The starting design was an antibody Fv whose heavy chain (HC) and light chain (LC) sat against strands and loops of a Rho termination factor N-terminal domain-containing protein. All structures and outcomes here were computed, not measured, with each effect coming from a comparison of predicted interfaces.

Target: MKVKNITNGPKGVNSVDGPVEIGPGETVDVEMSEAEVASSKRMKWFEFSGSAASASDDDQPKTAAEVLEIAKDQNVQFMTFKAAASKLLGDKTPSKKDEIIAALEDLATKP

Starting design: VH: QVQLQQPGAELVKPGTSMKLSCKASGYTFTDYFIHWVKQRPGQGLEWIGMINAKNGNTKYNENFKSKATLTVDKSSSTAYMQFSSLTSEDSAVYYCVRRRRKITPGEPYVDYWGQGTTLTVSS VL: DIVLTQSPASLAVSLGQRATISCRASESLAGTFFIALHWYQQKPGQPPKLLIFRASNLASGIPVRFSGSGSRTDFTLTINPVEADDVATYYCHQYGEVPYTFGSGTKLEIK

Numbering runs sequentially along each chain, and residues without an HC or LC label belong to the target. CDR-H3 paired its backbone with Glu21 and Gly23, while the LC loops covered Asn8 through Asn14. Each design was compared with the best so far, called the reference.

## Design 1

HC Lys59Glu/LC Thr32Ala ranked far lower than the starting reference. HC Lys59, in CDR-H2, had hydrogen-bonded to Asn8, and LC Thr32, in CDR-L1, had rested on Trp45. Glutamate reversed the charge and removed a hydrogen-bond donor, a plausible cost, but no reliable pose emerged and neither mutation was isolated.

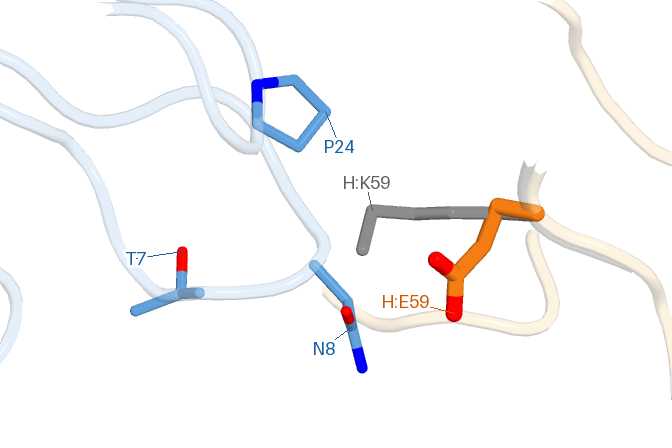
HC Lys59Glu overlaid on the earlier pose, with the old side chain gray, the new one orange, and target Thr7, Asn8 and Pro24 blue. Each close-up shows one of several predicted models, with close polar atoms joined by dashes; the discussion ignores those that don't recur across predictions.

## Design 2

HC Met50Lys/HC Pro108Lys was computed to be strongly unfavorable. HC Met50 had packed against Pro24, while HC Pro108 had made no consistent contact. The model could not place this variant confidently. Charge beside a nonpolar ring may have hurt, as may losing a proline that stiffened CDR-H3.

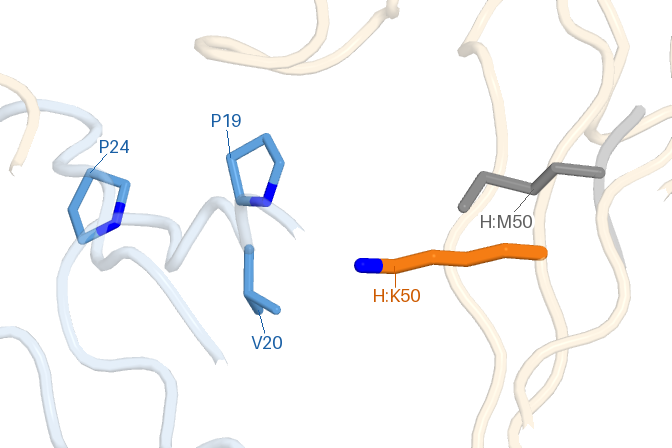
HC Met50Lys with target Pro19, Val20 and Pro24.

## Design 3

HC Lys102His ranked level with the reference and was not kept. Histidine preserved this CDR-H3 position's packing on Val28 and added Glu26, while a shifted pose brought LC Phe33 onto Pro19. The lysine's charge therefore seemed dispensable.

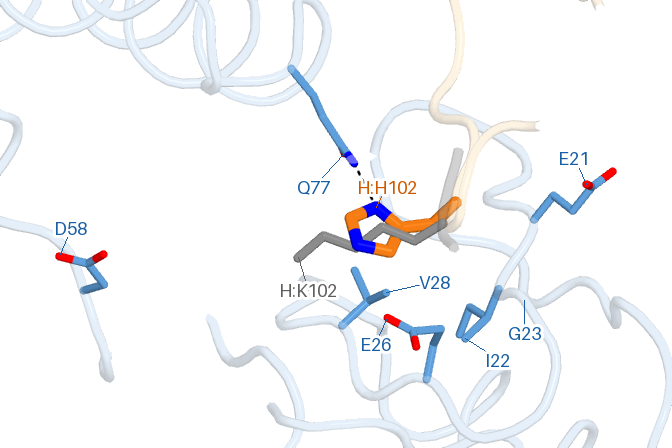
HC Lys102His with target Glu21, Ile22, Gly23, Glu26, Val28, Asp58 and Gln77.

## Design 4

With HC Arg101Ser/HC Tyr109Phe, the design ranked much lower. HC Arg101 had formed salt bridges with Glu26 and Asp58 and a backbone hydrogen bond with Gly23, whereas HC Tyr109 had only grazed Glu21. Short, neutral serine cannot form such bridges, making it the likelier cause, although the pose was too uncertain to check.

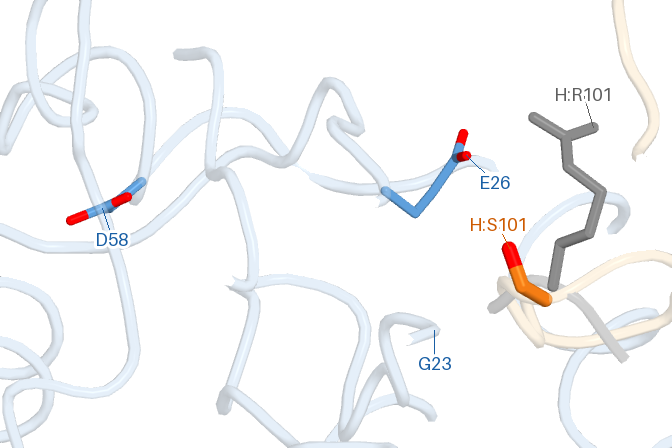
HC Arg101Ser with target Gly23, Glu26 and Asp58.

## Design 5

LC Thr32Leu/LC Tyr100Leu also proved highly unfavorable in the computation. LC Thr32 had contacted Trp45, and LC Tyr100, in CDR-L3, had hydrogen-bonded to the Asn8 backbone. The leucines added bulk at the first site and removed the ring and hydroxyl at the second. Without a dependable pose, the cause stayed open.

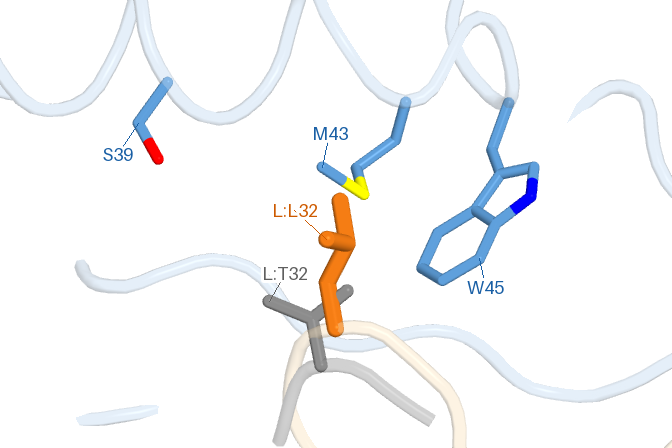
LC Thr32Leu overlaid on the earlier pose, with target Ser39, Met43 and Trp45.

## Design 6

HC Met50Tyr/LC Gly96Thr ranked well below the reference. A rigid ring replaced the flexible methionine on Pro24, and a branched side chain appeared where CDR-L3 skimmed Asn8, Gly9 and Lys11. Either could have crowded the interface, for which no confident model was obtained.

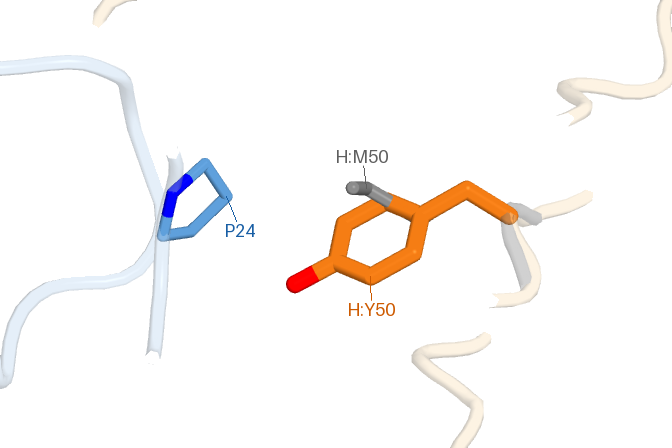
HC Met50Tyr overlaid on the earlier pose, with target Pro24.

## Design 7

On its own, LC Arg54His ranked lower. This CDR-L2 arginine had formed a salt bridge with Glu21, and the variant had no convincing pose. Histidine is shorter and mostly uncharged, so Glu21 probably needed a long, positive partner.

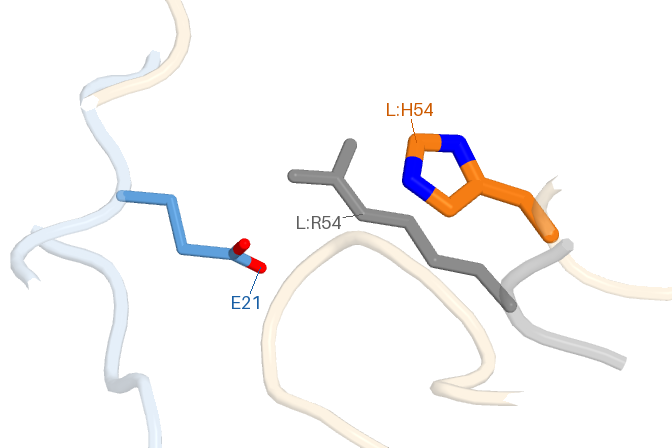
LC Arg54His with target Glu21.

## Design 8

LC Gly31Ile was computed to be favorable and became the reference. The CDR-L1 glycine had lacked any stable contact, but isoleucine packed against Lys11 and Trp45, probably by offering nonpolar surface to the lysine's carbon chain and the indole ring.

The pose moved too. HC Thr104 reached Val20, and LC Phe33 traded Asn14 for Pro19 and Val20. LC Thr32 left Trp45, and LC Tyr100 lost its bond to Asn8.

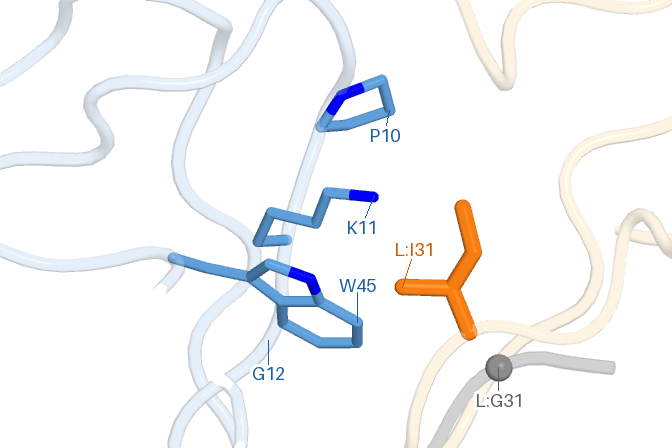
LC Gly31Ile with target Pro10, Lys11, Gly12 and Trp45.

## Design 9

HC Pro105Thr/LC Glu97Thr ranked far lower than the new reference. In CDR-H3, HC Pro105 had lain across Asp17, Gly18 and Pro19. Threonine gained hydrogen bonds to the Pro19 backbone but packed only on that residue, while LC position 97 still just brushed Asn8 and Gly9. As the pose shifted, HC Phe33 left Pro24 and LC Phe33 exchanged Val20 for Asn14. The new bonds apparently could not replace proline's broad fit.

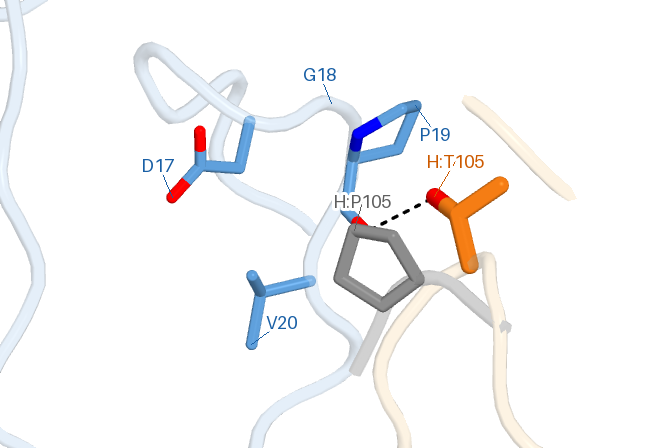
HC Pro105Thr with target Asp17, Gly18, Pro19 and Val20.

## Design 10

The computation found HC Pro105Trp/LC Phe33Tyr unfavorable. Tryptophan gained a backbone hydrogen bond with Pro19 but lost Asp17. In the altered pose, the LC tyrosine touched Val13 and Asn14 instead of Val20 and Glu21, keeping Gly12 and Pro19. Either larger side chain may have disturbed the fit.

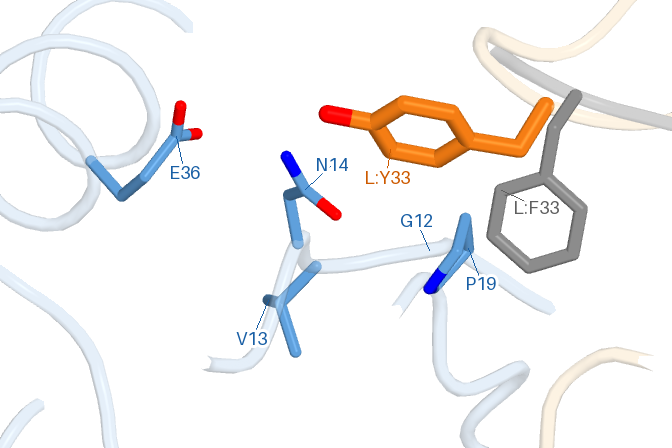
LC Phe33Tyr, with the old binder overlaid on the new pose, and target Gly12, Val13, Asn14, Pro19 and Glu36.

## Design 11

HC Lys59Ile/LC Val98Pro ranked below the reference. Both new residues packed on Asn8, but both lost hydrogen bonds to it: isoleucine has no polar tip, and proline lacks a backbone NH. LC Tyr100 regained its bond to Asn8, while HC Thr104 left Val20. The pattern suggested that Asn8 needed polar partners as well as packing.

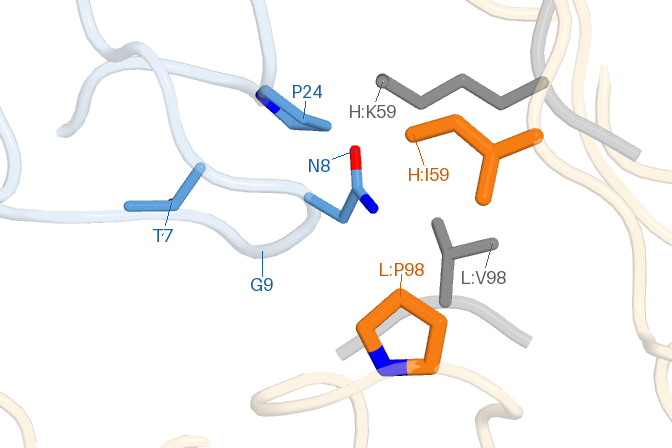
HC Lys59Ile/LC Val98Pro with target Thr7, Asn8, Gly9 and Pro24.

## Design 12

LC Gly96Ala was computed to be neutral, so the reference stayed. Like glycine, alanine made only glancing contact with Asn8, Gly9 and Pro10. There was apparently room for a methyl group but little for it to gain.

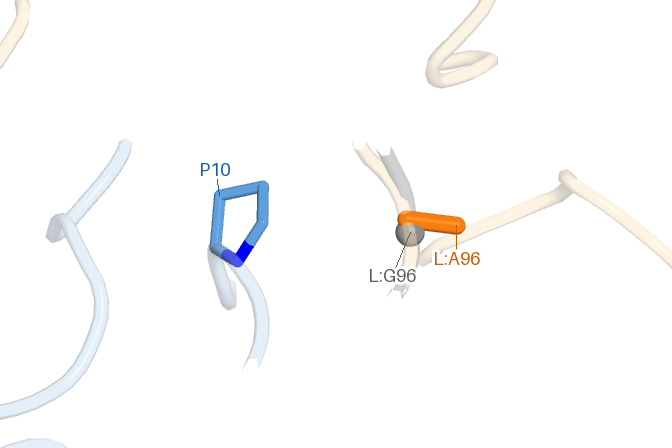
LC Gly96Ala with target Pro10.

## Design 13

HC Lys102Thr/LC Thr32Ala ranked higher, and both mutations were carried forward. Threonine kept the contact with Val28, and alanine added Trp45 to its packing on Gly12. LC Ile31 gained a backbone hydrogen bond with Gly12 and reached Glu21. HC Pro105 picked up Val20, which HC Thr104 and LC Phe33 released, and LC Phe34 left Pro10.

Smaller side chains may have let the loops settle closer, though neither mutation could be credited alone. The result also made HC Lys59Glu the stronger suspect in Design 1.

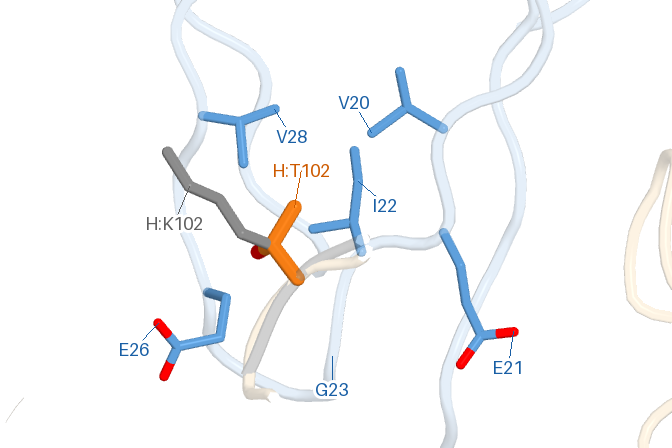
HC Lys102Thr, with the old binder overlaid on the new pose, and target Val20, Glu21, Ile22, Gly23, Glu26 and Val28.

## Design 14

For HC Pro105Phe/LC Arg54Asn, the computed effect was markedly unfavorable. Proline had covered Asp17 through Val20, but phenylalanine only grazed Gly18 and Pro19. Asparagine gave up the Glu21 salt bridge. Elsewhere, HC Phe33 lost Pro24, LC Ile31 its Gly12 bond, and LC Ala32 its Trp45 contact. Both mutations plausibly contributed.

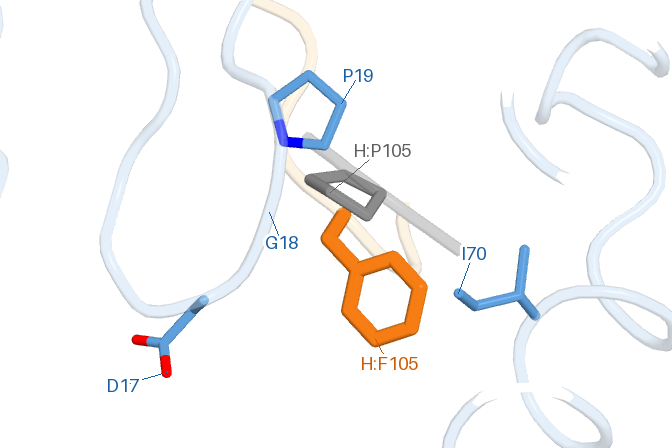
HC Pro105Phe, with the old binder overlaid on the new pose, and target Asp17, Gly18, Pro19 and Ile70.

## Design 15

LC Phe33Trp/LC Gly96Arg ranked lower. Tryptophan exchanged Val13 and Asn14 for Val20 and Glu21, while arginine merely skimmed Asn8 through Lys11. LC Phe34 gained Pro10 and Lys11, and LC Ile31 gained Trp45 but lost Pro10 and its Gly12 bond. HC Pro105 also left Val20. The added bulk may have displaced CDR-L1.

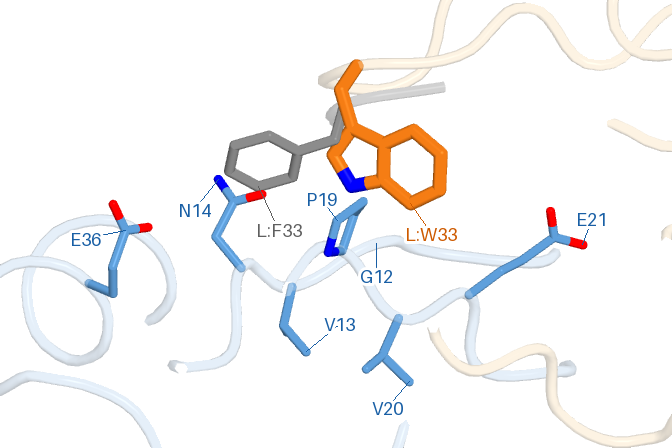
LC Phe33Trp with target Gly12, Val13, Asn14, Pro19, Val20, Glu21 and Glu36.

## What the predictions favored

Design 13 was the best overall, carrying HC Lys102Thr/LC Gly31Ile/LC Thr32Ala. It ranked far higher than the start, although its predicted interface was only moderately confident.

Final design: VH: QVQLQQPGAELVKPGTSMKLSCKASGYTFTDYFIHWVKQRPGQGLEWIGMINAKNGNTKYNENFKSKATLTVDKSSSTAYMQFSSLTSEDSAVYYCVRRRRTITPGEPYVDYWGQGTTLTVSS VL: DIVLTQSPASLAVSLGQRATISCRASESLAIAFFIALHWYQQKPGQPPKLLIFRASNLASGIPVRFSGSGSRTDFTLTINPVEADDVATYYCHQYGEVPYTFGSGTKLEIK

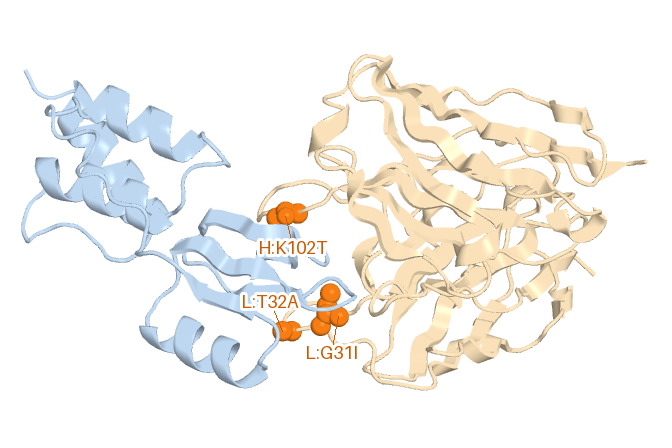
The final complex, with the target pale blue, the binder pale orange, and side chains that differ from the start as orange spheres.

The predictions favored long, positive partners for the target's glutamates: LC Arg54 for Glu21 and HC Arg101 for Glu26. They also favored hydrogen bonds to Asn8, from HC Lys59 and the LC Val98 backbone. The backbones of HC Arg101 and HC Ile103 remained paired with Gly23 and Glu21.

Elsewhere, well-fitted packing was preferred: HC Met50 and HC Phe33 on Pro24, HC Pro105 across Asp17 through Val20, and LC Phe33 along Gly12 through Asn14. CDR-L1 did best with a branched hydrophobic residue at LC 31 and a small one at LC 32, while HC 102 could meet Val28 without a charge.

The predictions argued against removing the salt bridges or Asn8's polar partners, replacing HC Met50 or HC Pro105, enlarging LC Phe33, or going beyond alanine at LC 96. Of these cautions, only the one concerning LC Arg54 was supported by an unfavorable single mutation; the rest were inferred from pairs.